# Side-chain replacements in an antibody Fv against a peptidase A1 domain

The target, from a peptidase A1 domain-containing protein of Azospirillum: MLLNLRSVNGQPIANGTLNSGYIIGRQGIQVGLTADNTAGFRFAKLVPYAQYPGDWMMPSGCISVNPEVNRDANGPICTPANILVDTGIPQSYMTLPPTIRFDTVQQPDASEPNKSVGVLAPGTSVAVNIPDAASPIAVDSFIVGAGSPNEPQQVIPWSTDKRPPFINTGRHFLRQYQFLYDAKQGYVGMKDQPNPCGEQ

The starting heavy and light variable domains: VH: EVQLQQSGAELVRPGASVKLSCTASGFTFTSRYMHWVKQRPEQGLEWIGRIDLSEGTTRYAPKFQDKATITADTSSNTAYLQLSSLTSEDTAVYYCTRPYASNGKLSSYWGQGTTLTVSS VL: DIQMTQTTSSLSASLGDRVTISCRASQDISKSLNWYQQKPDGTVKLLIYYASRLASGVPSRFSGSGSGTDYSLTISNLEQEDIATYFCQQVRQYPFTFGGGTKVEIK

Backbone model:
Amino acid sequence: MLLNLRSVNGQPIANGTLNSGYIIGRQGIQVGLTADNTAGFRFAKLVPYAQYPGDWMMPSGCISVNPEVNRDANGPICTPANILVDTGIPQSYMTLPPTIRFDTVQQPDASEPNKSVGVLAPGTSVAVNIPDAASPIAVDSFIVGAGSPNEPQQVIPWSTDKRPPFINTGRHFLRQYQFLYDAKQGYVGMKDQPNPCGEQ
Amino acid sequence: EVQLQQSGAELVRPGASVKLSCTASGFTFTSRYMHWVKQRPEQGLEWIGRIDLSEGTTRYAPKFQDKATITADTSSNTAYLQLSSLTSEDTAVYYCTRPYASNGKLSSYWGQGTTLTVSS
Amino acid sequence: DIQMTQTTSSLSASLGDRVTISCRASQDISKSLNWYQQKPDGTVKLLIYYASRLASGVPSRFSGSGSGTDYSLTISNLEQEDIATYFCQQVRQYPFTFGGGTKVEIK
């Protein structure tokens, strides 16, 4: 399972019940891949999970934060990371190495309003490239505070070298892209949403 | 071209309430936030609060928590600022403003301002 | 609340001058700072966000700098259209507070 899915067509998702693949958009999930429903998708190959033949690693991508500050000899840093498209939460969570600089502010946690959480500061530029910045099949980018439809309610960063880099995009990613997973052949697919106005 | 058109000047008595409007037109713009800003002569600018138009949630400066109510009607692309229990301190120009991103850069649209005069 | 202070309320300069406007926060705002221009007719425009980033459509003669509590806006070559009042605003935390403004006039 490469998504944090909660149900398919109103049914709870049992572990391993999705067969050859699925497509997720704002309107819901389509189970099973066909020539018609895969039309127009751009694909990236998933890495096989060596320990379990037939399983696949999470989709890879890279995370760019404030590219004018976070640079190396080759230009802006896009940090290689595992990508989770989460349909159930309005926040985004990211794990970045300590070498990536960013500023935070304290806000009430949208999921637990009695608690405070550090979120990316207004004005921060964020971009998520899938599978990489050179030949992306999706680029999800926003400026914190601009209010773009794909901007999460909060972006909650964790600076650590104890975990691999990671992003949970939250549900606002699906305001720009449909997401496809081919479990049999090991592909992730991306297609622009058919209604770019962003209304649900 | 996108414009924020605000309602006309208001002259009201102390103790009354007033509802100011801000309507977006010329639309290719999808930003979710609408902010309200107060400006008094010699006092500069004060942030009142904002609404997330997609979720209906609001935030207010503590000073305005019991003074201002921000609402919206998404079907008409209009946000409202209601001010209650008016005093001479509420005499000001009120702006609506909306952030947006273009070509990886932030900018904003500002309404023309609405003059509110509170006078006996 | 974070207080924003612009100690210079008014300054005079000649066309072509380099003009610097200062803004100080009562606590560290981590570059979460905007600069606005308000023309005499009341029109308001975002110039700078995140302390140093040029907003869309803003001429390159405008620049911002600073960190921590101390920030500045610079106009490298003052033009007639730059006659305005300039406000800083912190956006680090609610409520988003403004400085008192600095009016730029021609000598």

Residues are numbered sequentially along each chain, not by an antibody convention. All structures here are computed, as is every judgment of whether binding rises, falls or holds; nothing is measured.

The site consists mostly of loops and strands. The heavy chain meets the target loop Gly145–Ala146–Gly147–Ser148–Pro149, whose small residues leave backbone accessible. The light chain covers target Pro122 and Gly123 and reaches Asn66, Glu68, Asp103 and Val105. Each variant is compared with the parent sequence, meaning the best design so far.

## Heavy Tyr33 to Asn, heavy Ser54 to Trp, light Arg92 to Leu

Following these replacements, the complex shows impaired predicted binding. Heavy Tyr33 lies against target Gly145 and Gly147, whereas Asn makes no lasting contact. Light Leu92 gives up the arginine's packing on target Val105 and only grazes Gln106. Heavy Trp54 reaches much further than Ser, to target Pro149, Arg175, Cys197 and Gly198, but the binder shifts and loses hydrogen bonds to target Asp103, Ser148 and Gln153. New contacts in one place need not repay losses elsewhere, and the parent sequence stays.

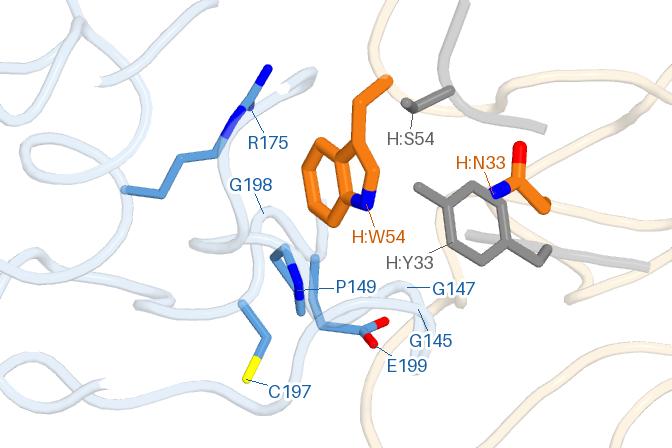
Heavy Ser54 to Trp and Tyr33 to Asn near target Gly145, Gly147, Pro149 and Arg175, with old side chains gray, new ones orange and target residues blue. Dashes in these pictures mark polar contacts in a single prediction; the text follows the consensus of the predictions, so the two can differ.

## Heavy Ser54 to Tyr, heavy Pro99 to Ala, light Tyr50 to Trp

Note: this combination is expected to weaken the complex greatly. In the parent sequence, heavy Ser54 skims target Arg175, heavy Pro99 rests on Ala146, and light Tyr50 covers Gly123 while hydrogen bonding to Asp103. The variant has no reliable pose. Losing the proline ring or the tyrosine hydroxyl could matter, but the effects cannot be separated.

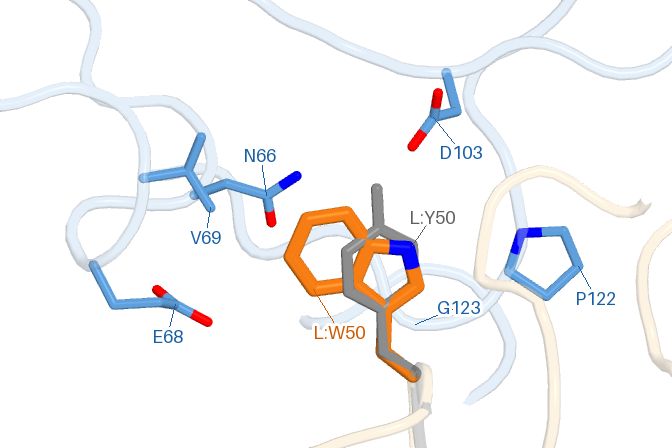
Light Tyr50 to Trp, overlaid on the parent pose near target Asp103, Pro122 and Gly123.

## Heavy Arg32 to His, heavy Pro99 to Leu, light Arg53 to Leu

This variant shows much poorer predicted binding and cannot be placed with confidence. Parental heavy Arg32 packs on target Gly147 and Pro149 and hydrogen bonds to the backbone of Gly147, Ser148 and Glu151. Light Arg53 forms a salt bridge with target Glu68 and hydrogen bonds to Asn66 and Gly123, none of which a leucine side chain can supply. Heavy Pro99, against target Ala146, also changes, so no single cause emerges.

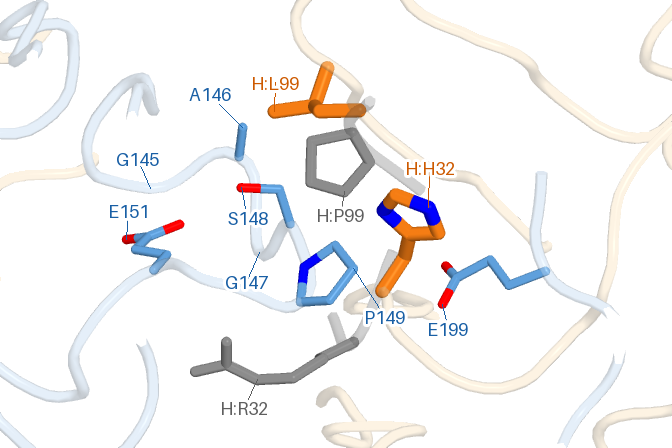
Heavy Arg32 to His and Pro99 to Leu beside the target loop from Gly145 to Pro149.

## Heavy Arg32 to Tyr

Following this single replacement, predicted binding is severely impaired, and no dependable pose remains. Removing the positive charge near target Arg175 might seem helpful, but a rigid ring probably cannot follow the Gly147 loop as flexible arginine does. Heavy Arg32 is retained.

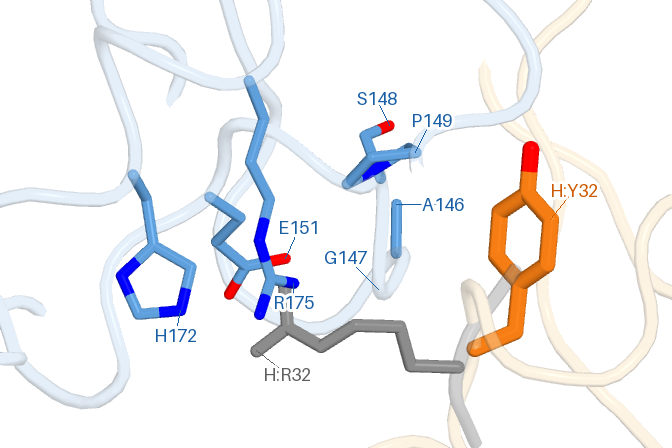
Heavy Arg32 to Tyr, overlaid on the parent pose near target Gly147, Pro149 and Glu151.

## Light Ser32 to Asn, light Tyr49 to Phe, light Arg92 to Asn

Note: these replacements are expected to weaken the complex sharply. In the parent sequence, light Ser32 brushes target Ala121 and Pro122, framework residue light Tyr49 lies on Gly123, and light Arg92 packs on Val105. The variant's placement is uncertain, so we cannot tell whether the larger side chain at light 32, the missing hydroxyl at 49 or the shorter reach at 92 is responsible.

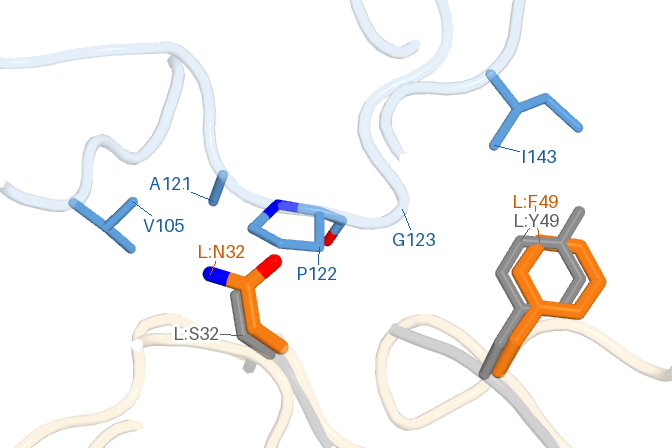
Light Tyr49 to Phe and Ser32 to Asn, overlaid on the parent pose near target Ala121, Pro122 and Gly123.

## Heavy Gly104 to Asn

The Asn104 variant shows essentially unchanged predicted binding. Glycine sits at the edge of contact with target Ile143, and asparagine only brushes Ile143 and Ser141. This CDR-H3 position apparently has room for a side chain but gains little from it. The starting design remains the parent sequence.

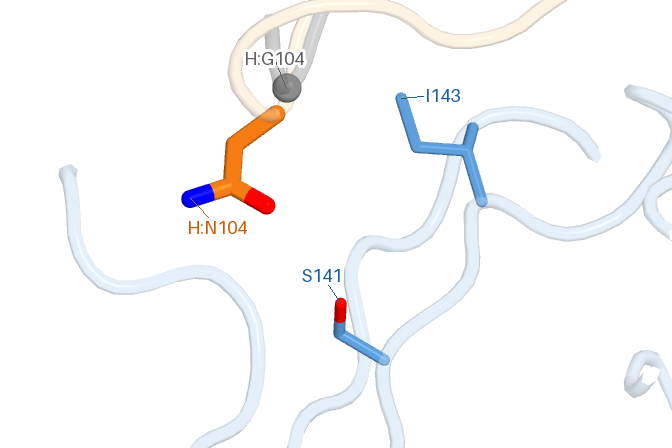
Heavy Gly104 to Asn near target Ser141 and Ile143.

## Heavy Ser54 to Tyr, light Ser32 to Ala, light Arg53 to Lys

Following these replacements, the complex shows improved predicted binding. Heavy Tyr54 packs on target Pro149 and Arg175, where Ser hardly reached. Light Ala32 turns a marginal contact into packing on target Pro122, a nonpolar ring that suits a methyl group. Light Lys53 keeps the salt bridge to target Glu68 and the hydrogen bonds to Asn66 and Gly123, while adding packing on Glu68 and a hydrogen bond to Ser125.

Heavy Arg32 loses its hydrogen bonds to target Ser148 and Glu151, so these appear dispensable. The credit belongs to the three replacements jointly, and all enter the new parent sequence.

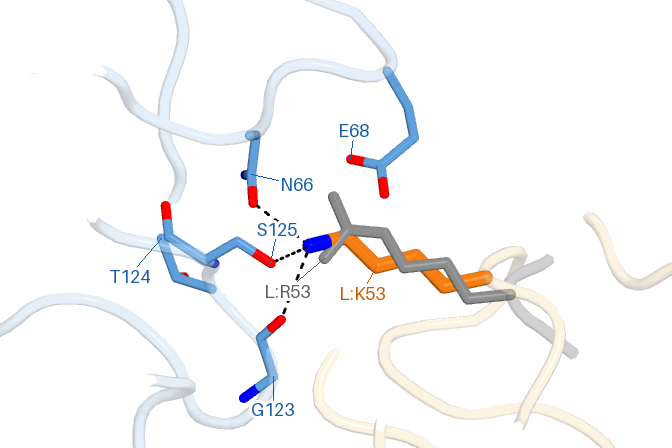
Light Arg53 to Lys among target Asn66, Glu68, Gly123 and Ser125.

## Heavy Glu55 to Asn

Note: this replacement is expected to weaken the complex substantially. Heavy Glu55 now has only a faint contact with target Gln153, and Asn has no steady partner. The binder shifts, and heavy Tyr54 leaves target Pro149. The negative charge may help orient the binder, but the contacts do not explain so large a loss.

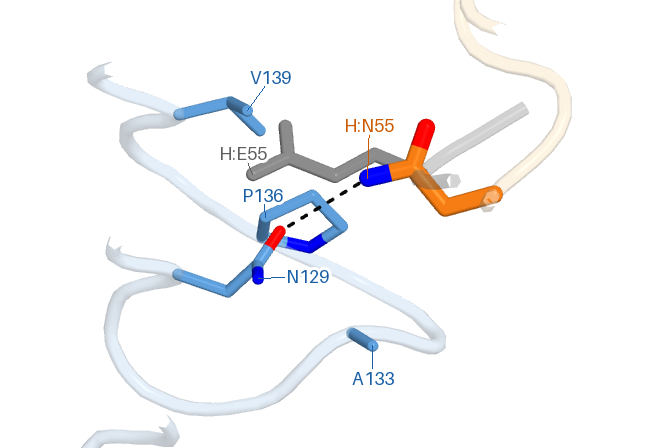
Heavy Glu55 to Asn, with the parent binder overlaid on the variant's pose near target Asn129, Ala133, Pro136 and Val139.

## Heavy Tyr33 to Glu

The Glu33 variant shows far poorer predicted binding. Like Asn earlier, Glu fails to keep the ring's packing on target Gly145 and Gly147, and the pose moves. Heavy Glu55 gains a salt bridge to target Arg171, but heavy Ser31 loses its hydrogen bond to Ala146, and light Tyr50 leaves Asp103 and Gly123. A carboxylate is probably a poor cover for these glycines, since it would shed water with no countercharge to meet.

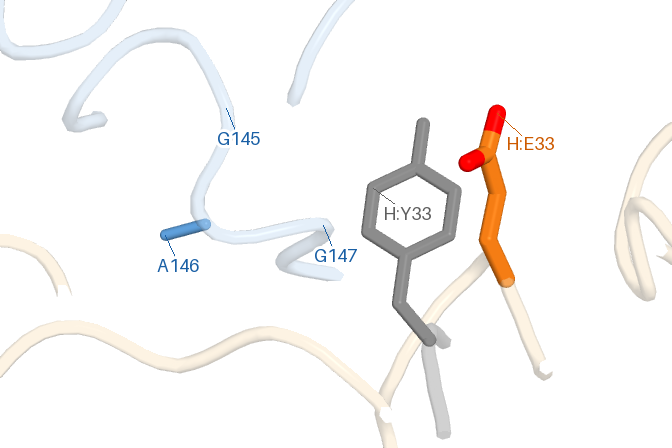
Heavy Tyr33 to Glu beside target Gly145, Ala146 and Gly147.

## Heavy Phe29 to Ser, heavy Tyr54 to Thr, heavy Gly104 to Ser

Following these replacements, predicted binding is about the same. Heavy Ser29 loses a marginal contact with target Gln200, and heavy Ser104 stays at the fringe of Ile143. Heavy Thr54 gives up Pro149 and only skims Arg175, while heavy Arg32 regains its hydrogen bond to target Glu151. A ring at heavy 54 thus seems optional, at least in this combination. The parent sequence is kept.

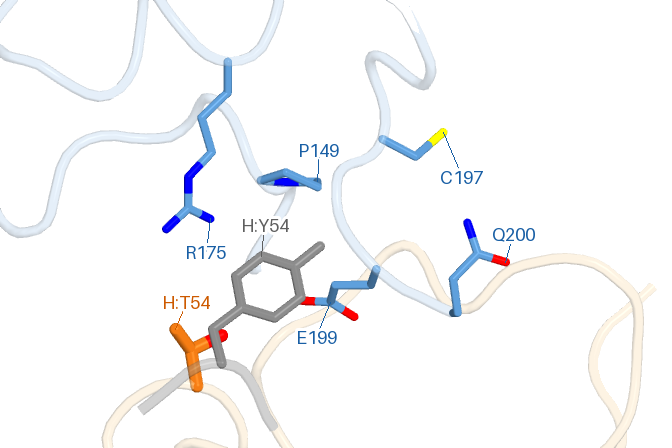
Heavy Tyr54 to Thr near target Pro149 and Arg175.

## Heavy Tyr54 to Val, light Lys31 to Arg, light Tyr49 to Leu

Note: this set is expected to weaken the complex markedly, and it yields no trustworthy pose. Parental heavy Tyr54 packs on target Pro149 and Arg175, light Lys31 grazes Asp103, and light Tyr49 covers Gly123. Since Thr, similar in size to Val, is tolerated at heavy 54, suspicion leans toward light 49, although that replacement is not isolated.

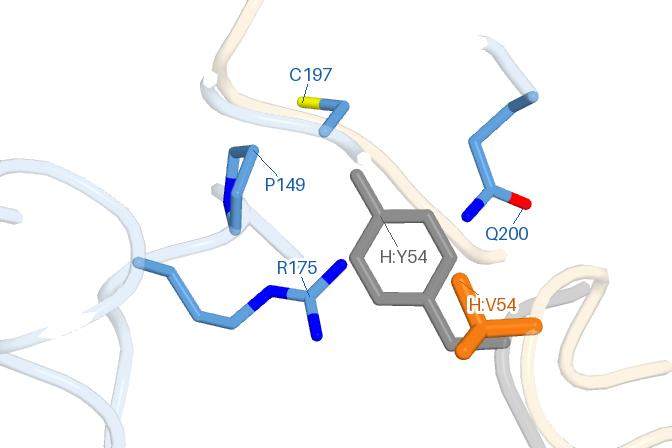
Heavy Tyr54 to Val, overlaid on the parent pose near target Pro149 and Arg175.

## Heavy Tyr33 to Leu

The Leu33 variant shows roughly unchanged predicted binding. Leucine loses target Gly145 but still packs on Gly147. Heavy Arg32 recovers hydrogen bonds to target Ser148 and Glu151, and heavy Glu55 gains one to His172. Set beside Asn and Glu, this suggests that heavy 33 needs nonpolar bulk more than aromaticity. With no clear gain, Tyr stays.

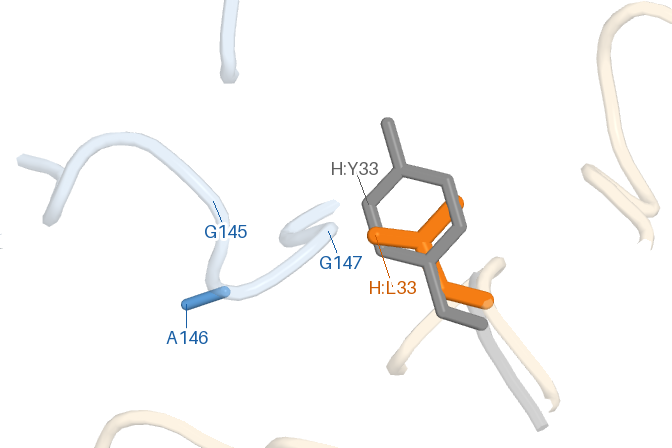
Heavy Tyr33 to Leu beside target Gly145, Ala146 and Gly147.

## Heavy Glu55 to Thr, heavy Pro99 to Ala, light Tyr49 to Gln

Following these replacements, predicted binding is heavily impaired, with no convincing pose. They remove the charge near target Gln153, the proline on Ala146 and the aromatic ring on Gly123. Each position has already changed in a variant with a large predicted loss, so any of them could contribute.

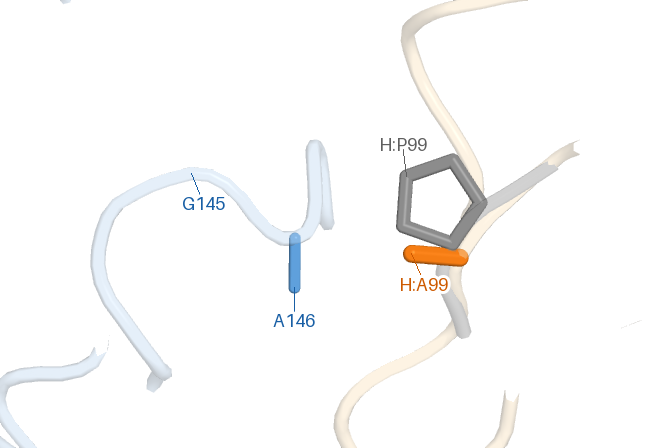
Heavy Pro99 to Ala, overlaid on the parent pose near target Gly145 and Ala146.

## Heavy Ala101 to Val

Note: this replacement is expected to strengthen the complex. Heavy Ala101 already packs on target Ile143. Valine keeps that contact with two more methyl groups, and light Tyr49 now packs on Ile143 too. The likely explanation is a better-filled hydrophobic cluster spanning both chains. Heavy Val101 joins the parent sequence.

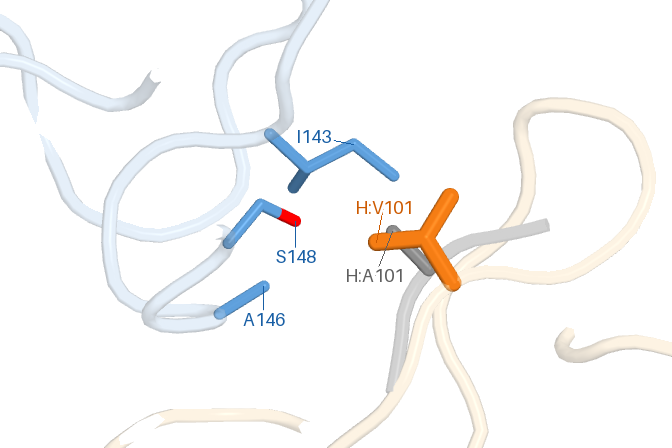
Heavy Ala101 to Val near target Ile143, Ala146 and Ser148.

## Light Tyr50 to His

The His50 variant shows little change in predicted binding. Histidine preserves the hydrogen bond to target Asp103 and the packing on Asp103 and Gly123. It adds a hydrogen bond to the Pro122 backbone, and light Lys31 settles against Asp103. Either polar ring seems adequate, and Tyr is retained.

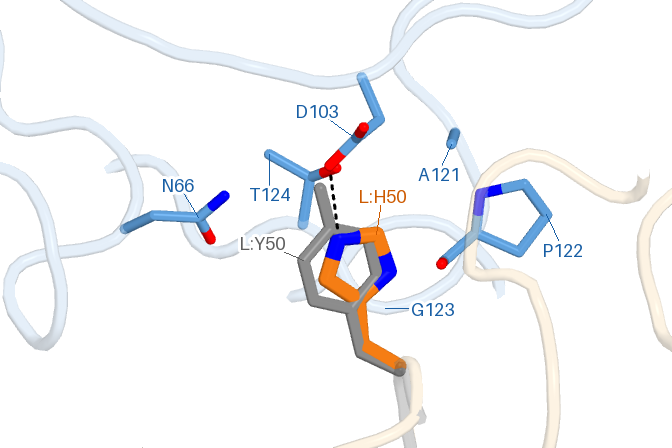
Light Tyr50 to His among target Asp103, Pro122 and Gly123.

## The resulting design

The best design carries heavy Ser54 to Tyr, heavy Ala101 to Val, light Ser32 to Ala and light Arg53 to Lys. Its modelled interface is confident, and it is predicted to bind far better than the starting design.

Its sequences: VH: EVQLQQSGAELVRPGASVKLSCTASGFTFTSRYMHWVKQRPEQGLEWIGRIDLYEGTTRYAPKFQDKATITADTSSNTAYLQLSSLTSEDTAVYYCTRPYVSNGKLSSYWGQGTTLTVSS VL: DIQMTQTTSSLSASLGDRVTISCRASQDISKALNWYQQKPDGTVKLLIYYASKLASGVPSRFSGSGSGTDYSLTISNLEQEDIATYFCQQVRQYPFTFGGGTKVEIK

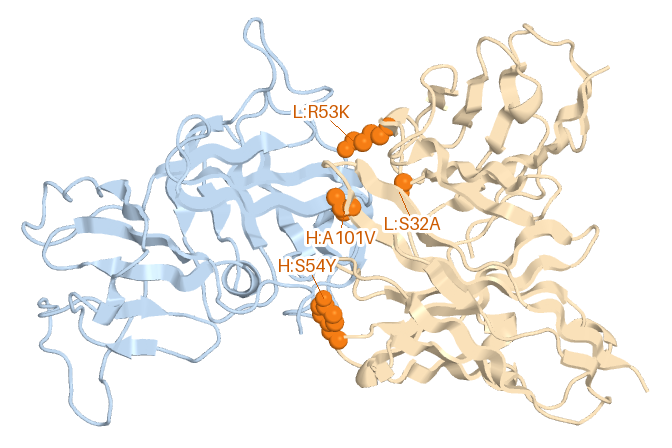
The final complex, with the target pale blue, the binder pale orange and side chains that differ from the start as orange spheres.

## What this target wants from a binder

Along the target's Gly145–Pro149 loop, the predictions favor Arg at heavy 32 and nonpolar bulk, Tyr or Leu, at heavy 33. Heavy Ser31 hydrogen bonds to target Ala146, on which heavy Pro99 and Leu106 pack. Target Ile143 favors Val over Ala at heavy 101, the only gain traced to a single replacement.

In the light chain, the predictions favor Tyr or His at 50 to meet target Asp103 and, as part of a joint gain, Ala32 against Pro122 and positively charged Lys53 beside Glu68. Heavy 54 accepts Tyr or, with accompanying changes, Thr, and heavy 104 tolerates small polar residues.

They argue against Tyr at heavy 32, Glu and probably Asn at heavy 33, and Asn in place of heavy Glu55. Heavy Pro99, light Tyr49 and light Arg92 are prudently kept: every variant altering them is predicted to bind less well, although none tests them alone.